The target is the small subunit of nitrite reductase [NAD(P)H] from Gammaproteobacteria.

Target sequence: MSAAQNVMASEPQQVQWHYVCETNDLVTNSGVCALVDSQQVAIFSLKINGETQVFAISNYDPIGKANVLYRGLLGSIGGAPVVASPLYKEHYFLETGLCKEHDDVSVTAYAVKVEGEKVFVGV

Starting nanobody, numbered sequentially: EVKLVESGGGLVQPGGSLRLSCAASGSPYIILAMGWYRQTPGKQRDLVADISYLGYINYGDSVKGRFTISRDNTKNTVYLQMNSLKPEDTAVYYCYGKPQYGGIYWGQGTQVTVSS

A model of the two together, with the target as the first chain:
Amino acid sequence: MSAAQNVMASEPQQVQWHYVCETNDLVTNSGVCALVDSQQVAIFSLKINGETQVFAISNYDPIGKANVLYRGLLGSIGGAPVVASPLYKEHYFLETGLCKEHDDVSVTAYAVKVEGEKVFVGV
Amino acid sequence: EVKLVESGGGLVQPGGSLRLSCAASGSPYIILAMGWYRQTPGKQRDLVADISYLGYINYGDSVKGRFTISRDNTKNTVYLQMNSLKPEDTAVYYCYGKPQYGGIYWGQGTQVTVSS
Repeated sequence: MSAAQNVMASEPQQVQWHYVCETNDLVTNSGVCALVDSQQVAIFSLKINGETQVFAISNYDPIGKANVLYRGLLGSIGGAPVVASPLYKEHYFLETGLCKEHDDVSVTAYAVKVEGEKVFVGV
Repeated sequence: EVKLVESGGGLVQPGGSLRLSCAASGSPYIILAMGWYRQTPGKQRDLVADISYLGYINYGDSVKGRFTISRDNTKNTVYLQMNSLKPEDTAVYYCYGKPQYGGIYWGQGTQVTVSS
């Protein structure tokens, strides 16, 4: 497996790294939900240009007002990976948490790193 | 608190060019997305361009091929090169940023006017 790590926002003083799962616990092109430091985090594994990339966002859909984003449909907009909420189908960019349809809506996008077979989320 | 400082607007002739910049400061977190929206009186803000920390870029349909966005992650600064400007590009251009935690922050806006 490639160790192509998708580490965003890895500033040491601003995030605390939590071991969450192994890479084999992730389902390619799908999401899982984990509880990380009392936060519901949707974790997505995608194959982009032959490389596996892992993203983590809040599981809470602020438009639908429910913890459902891990069940959303994965896709891309302008090459950037997104998840469509299962409730009202708005798209959240997995890297940034921005909502495509509403310029004043976003979710938290958590830093992720993969070291060997271990997946860590920064909270 | 996050502060966004915009520069580079002004008056230019049709077919001309301008370069906007926007520097973010005051965030303890990485700024995951930076970019611009623009607004003409009586209309909603429209996306001009944004760029993510990892380099994903989104352009509004009306500016594709004419505008180029880039960012310097070490300076938390985003740049918008605007070429082949048209009178329709006249608007207030608002810089925005999305840090990892917290909501979306907006600059005060800079006027771009394309007129003979």

All structures and binding effects described here are predicted, and none is measured.

With Y29→M and L54→R installed, the first candidate is predicted to be a superior binder and becomes the working design. In CDR1, methionine gives up a faint contact with target Q14. In CDR2, arginine keeps leucine's backbone hydrogen bond and packing with target E95. Its positive charge may suit that acidic neighbor, although neither swap is tested alone.

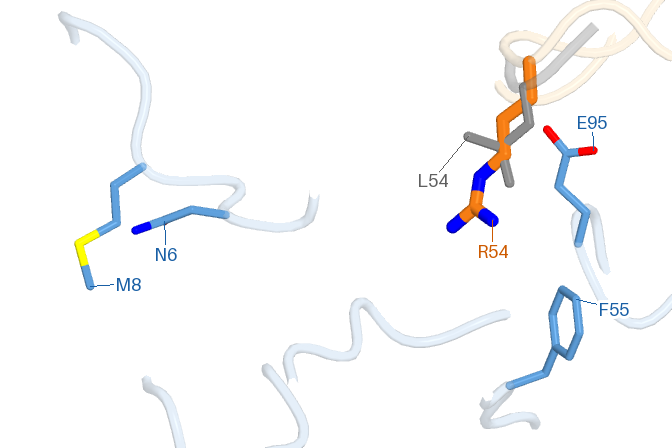
L54→R near target N6, M8, F55 and E95, with the old side chain gray, the new one orange and target residues blue. These views use one predicted model apiece and draw its polar contacts as dashes; the discussion ignores those that don't recur across predictions.

Next come L32→F, R54→G, Y96→Q and Y101→V. They greatly hurt predicted binding, leaving no reliable pose. In the working design, L32 rests on target T96, R54 on E95 and Y96 on L98, while Y101 in CDR3 lies against target V15, T108 and Y110 and hydrogen-bonds to the G122 backbone. Valine lacks both that reach and the hydroxyl, but any of the swaps could be responsible.

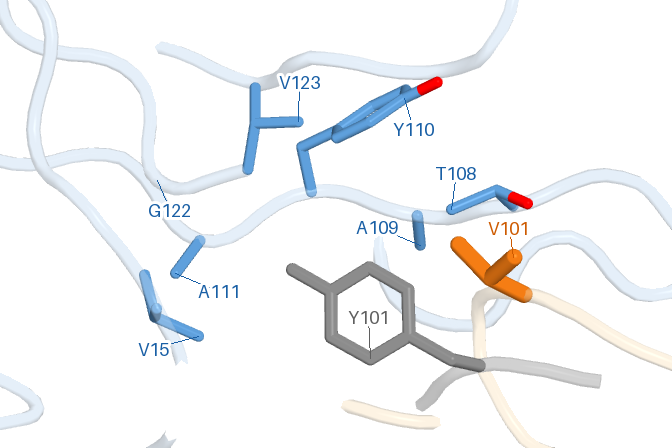
Y101→V, laid onto the earlier pose, beside target V15, T108, Y110 and G122.

If the binder takes on L32→I, S52→I, K98→R and I104→V, its engagement will likely be severely impaired, and the complex cannot be modelled with confidence. Isoleucine cannot reproduce the hydrogen bond from S52 to target E95. Arginine may fit poorly where K98 bonds to the backbone of target T96 and V107, and valine shortens a side chain that touches target L98, D104 and S106.

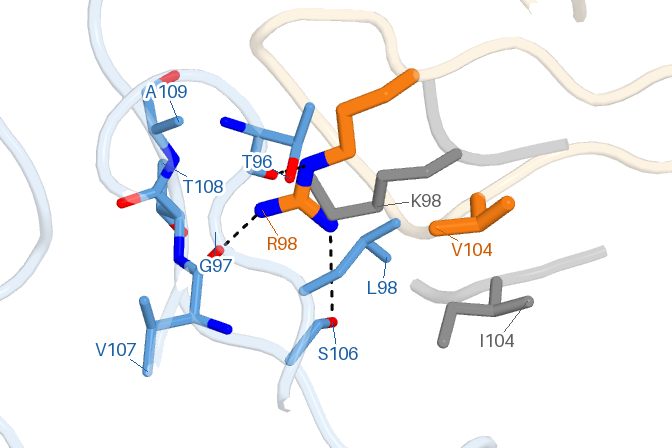
K98→R and I104→V near target T96, L98, S106 and V107.

Prediction places Y53→R with Y56→I far below the working design. Position 53 only brushes target E95 either way, but isoleucine abandons the patch of target G79, A80 and P81 that Y56 covered. Binder R54 gains a salt bridge to E95, while framework R45 loses its own to target D103. A broad ring probably suits the patch better than a short, branched chain.

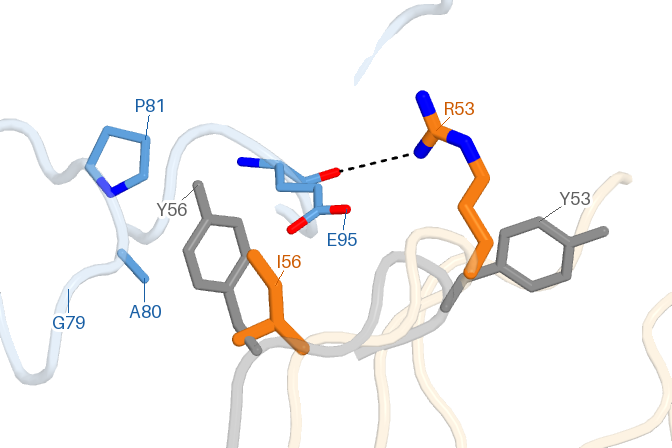
Y56→I and Y53→R with target G79, A80, P81 and E95.

Once R54→L and Y56→G are introduced, the predicted interaction weakens sharply and no dependable pose emerges. Leucine already contacted target E95 in the starting design, so suspicion falls mainly on glycine, which has no side chain to cover target G79 to P81.

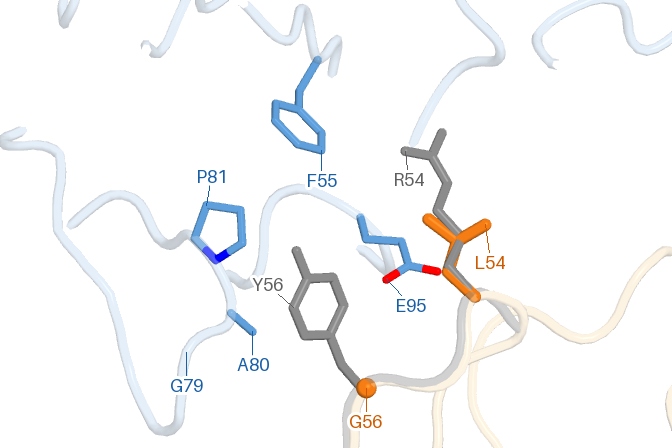
R54→L and Y56→G, laid onto the earlier pose, near target F55, G79, A80, P81 and E95.

With S52→Y and I104→T, the candidate is expected to be a far inferior binder, with no credible placement on the target. Tyrosine may be too large for the space where serine bonds to target E95, and threonine offers less hydrophobic surface to target L98.

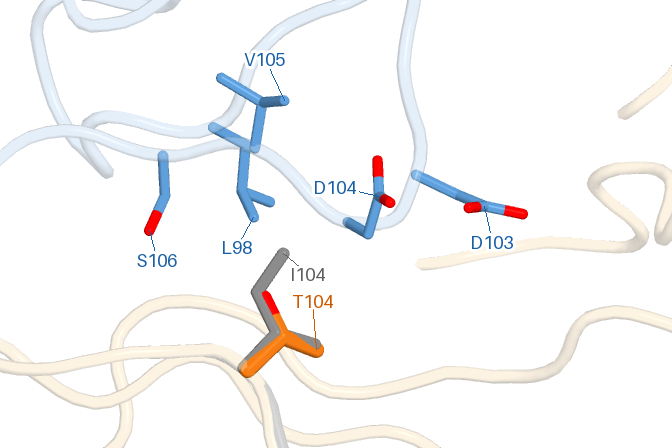
I104→T, laid onto the earlier pose, beside target L98, D104 and S106.

Consider next S52→A and G103→H. Together they badly hurt predicted binding. Alanine still touches target E95 but cannot hydrogen-bond through its side chain, and histidine loses glycine's marginal contact with target S106. Binder Y56 also shifts from target G79 toward Q53, F55 and E95. The missing hydroxyl is a plausible cause, as is added bulk in CDR3.

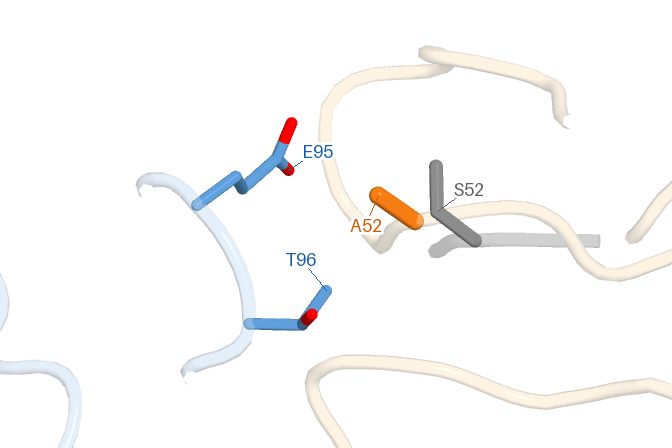
S52→A beside target E95 and T96.

If the binder takes on D50→L and N58→D, its engagement will likely be enhanced, and this becomes the working design. Aspartate turns a slight contact with target K100 into a salt bridge, while leucine, replacing a residue with no steady partner, just reaches target L98. Binder Y101 also gains a hydrogen bond to the backbone of target A111. The new charge pair may contribute to the gain.

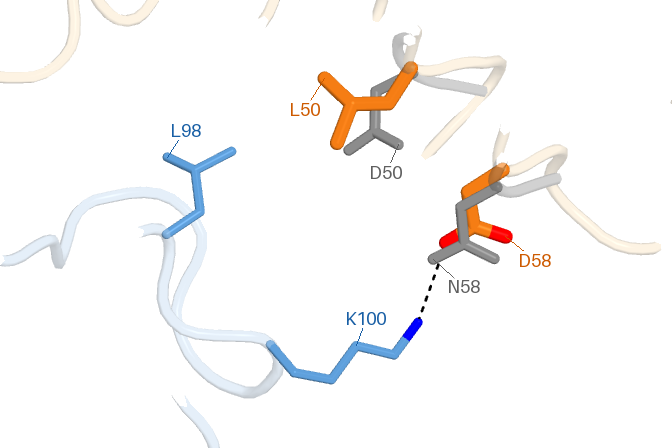
N58→D and D50→L with target L98 and K100.

The calculation puts P28→I with S52→T about level with the working design, which is retained. Threonine keeps the hydrogen bond to target E95 and, with its extra methyl group, adds packing against E95 and T96. Isoleucine loses proline's contact with target Q13, which binder I30 takes over.

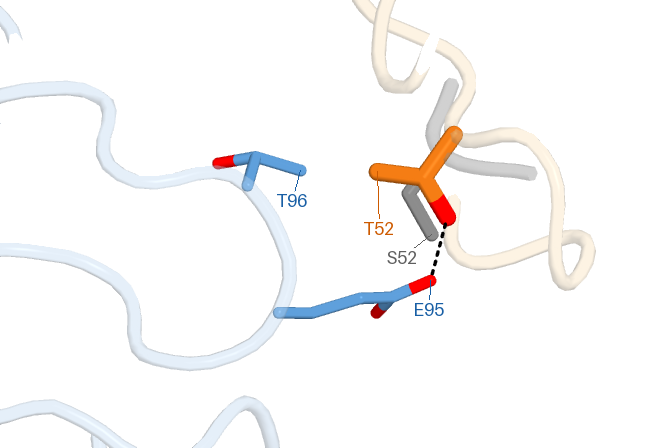
S52→T beside target E95 and T96.

Once I30→Y, S52→E, R54→K and D58→Q are introduced, the predicted interaction weakens greatly and the pose is uncertain. I30 had no steady partner, but the other positions did. Glutamate would place a negative charge beside target E95, lysine may not reproduce the hydrogen bond R54 now makes to target Q53, and glutamine cannot form the salt bridge to target K100.

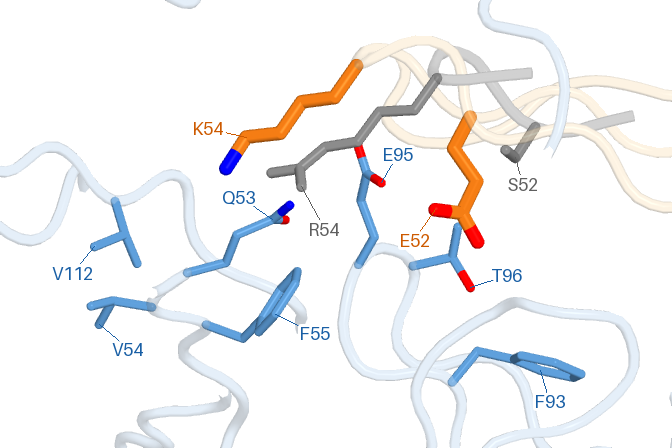
R54→K and S52→E near target Q53, F55, E95 and T96.

With I30→L and D58→N in place, the binder is predicted to be much inferior, and it finds no convincing pose. Asparagine removes the charge that paired with target K100, whereas I30 had no stable contact to lose. Earlier designs docked with N58, however, so the lost bridge may not explain so large a drop.

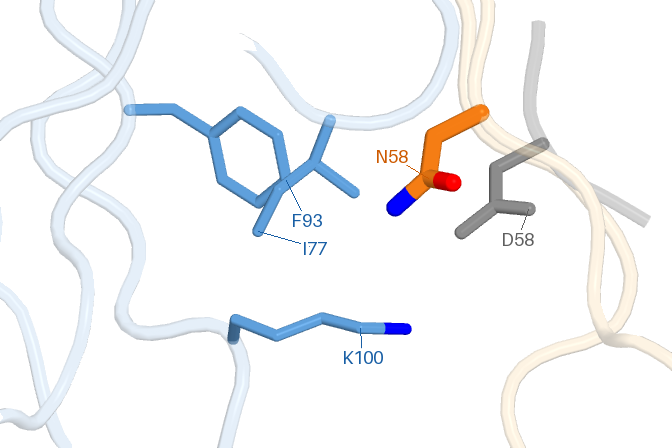
D58→N near target I77, F93 and K100.

The next candidate combines P28→T, I30→R, S52→T and D58→N. These swaps substantially hurt predicted binding. T28 trades packing on target Q13 for a hydrogen bond to the E11 backbone, R30 finds no partner, and T52 keeps its bond to target E95. N58 loses target K100, a plausible liability now that nothing replaces that contact.

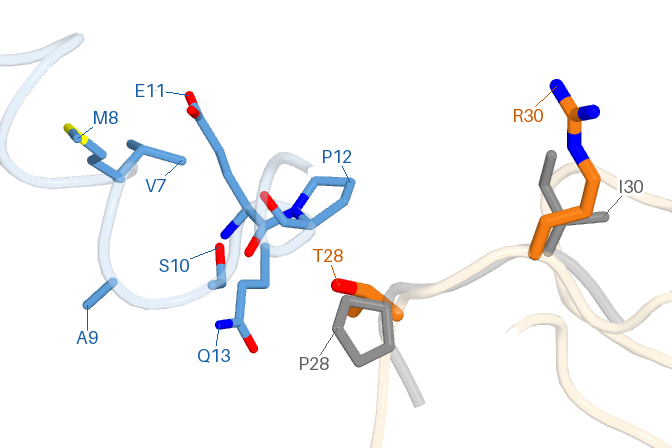
P28→T and I30→R along target V7 to Q13.

If the binder adopts S52→T and D58→F, its engagement will likely be enhanced, giving a new working design. Phenylalanine gives up the salt bridge to target K100 and packs against target F93, while threonine bonds to target E95 and touches T96. Since T52 brought no net gain in its earlier combinations, the aromatic contact is the likelier source. Position 58 apparently benefits from a partner, which need not be charged.

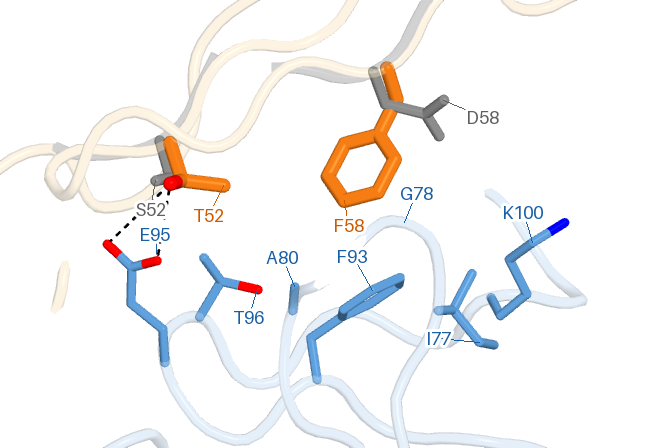
D58→F and S52→T with target A80, F93, E95, T96 and K100.

Modelling places M29→Y with Q100→L roughly level with the working design, so neither is kept at this point. Tyrosine exchanges a light contact with target Q13 for packing on P12. Leucine extends glutamine's contact with target A111 across A109 and Y110, and binder Y101 gains a backbone hydrogen bond to A109 while leaving T108. The richer contacts yield no clear benefit.

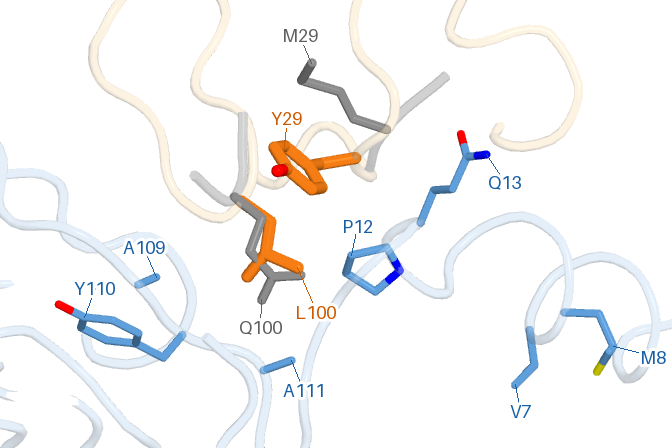
Q100→L and M29→Y near target P12, Q13, A109, Y110 and A111.

Once M29→Y and Q100→L are introduced together with L50→D and Y96→F, the predicted interaction strengthens, and all four pass into the working design. L100 again covers target A109 to A111, while Y29 only skims target S10 and V15. The comparison with the previous candidate points to L50→D, Y96→F or both, at least in this setting. The contacts do not explain why: D50 grazes target L98 as leucine did, and F96 touches it less than tyrosine did.

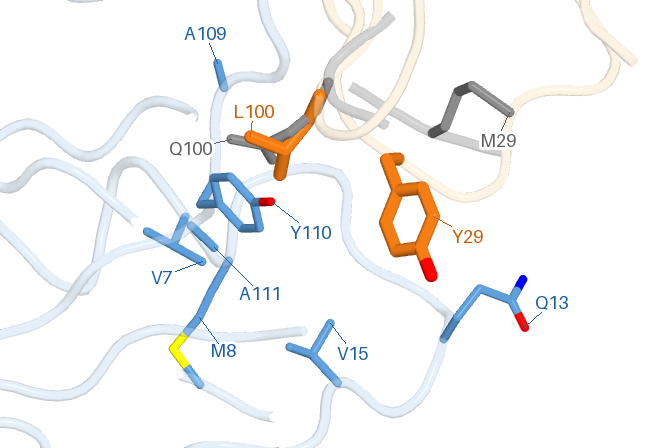
Q100→L and M29→Y near target Q13, V15, A109, Y110 and A111.

With Y101→F and I104→S installed, the candidate is predicted to be an inferior binder and is set aside. Phenylalanine keeps the backbone pairing with target A109 and packs widely, but loses tyrosine's hydrogen bonds to the backbone of target A111 and G122. Serine gives up target D104 and S106 and hardly reaches L98. Either loss could account for the decline.

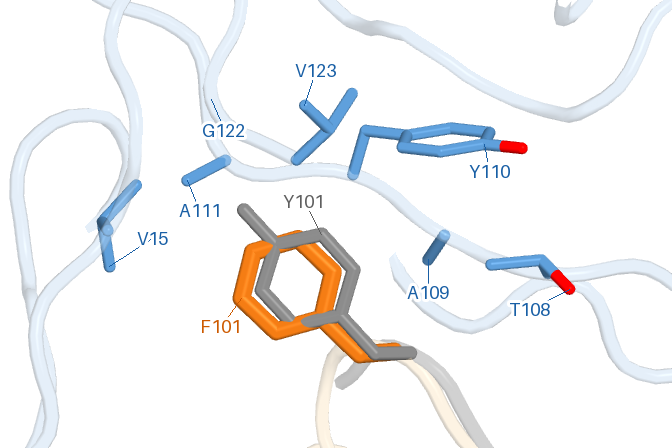
Y101→F among target V15, A109, Y110, A111, G122 and V123.

The best design overall carries S52→T, L54→R, N58→F, Y96→F and Q100→L, with positions 29 and 50 back to their original residues. It is predicted to bind far better than the starting nanobody, through a confidently modelled interface.

Final sequence: EVKLVESGGGLVQPGGSLRLSCAASGSPYIILAMGWYRQTPGKQRDLVADITYRGYIFYGDSVKGRFTISRDNTKNTVYLQMNSLKPEDTAVYYCFGKPLYGGIYWGQGTQVTVSS

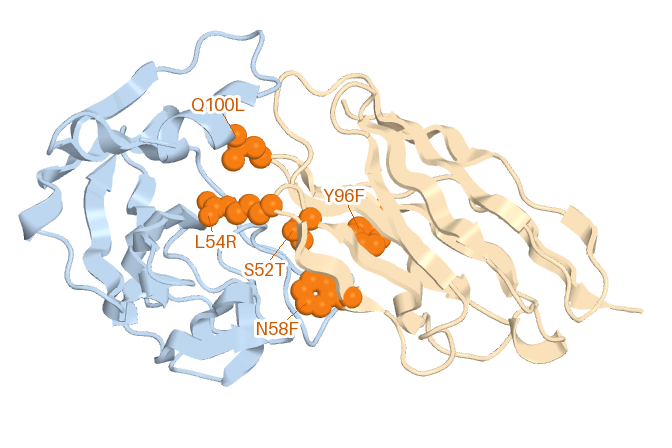
The final complex, with the target pale blue, the binder pale orange and side chains that differ from the start as orange spheres.

The predictions favor a binder that holds target E95, T96 and L98 between CDR2 and CDR3, although every swap was judged in combination. In CDR2, they favor a small hydroxyl residue at 52 to bond with target E95, arginine at 54 beside target Q53, F55 and E95, tyrosine at 56 over target G79 to P81, and phenylalanine at 58 against target F93. In CDR3, they favor lysine at 98 to reach the target backbone, tyrosine at 101 to combine packing with hydrogen bonds, and isoleucine at 104 against target L98. Leucine at 100 fits target A109 to A111, without a clear benefit of its own, and framework Y37, R45 and W106 hold target D103.

The changes to avoid, on these predictions, are bulk, negative charge or loss of the hydroxyl at 52, removal of the tyrosine at 56 or 101, a smaller side chain at 104, and a neutral amide in place of a partnered residue at 58.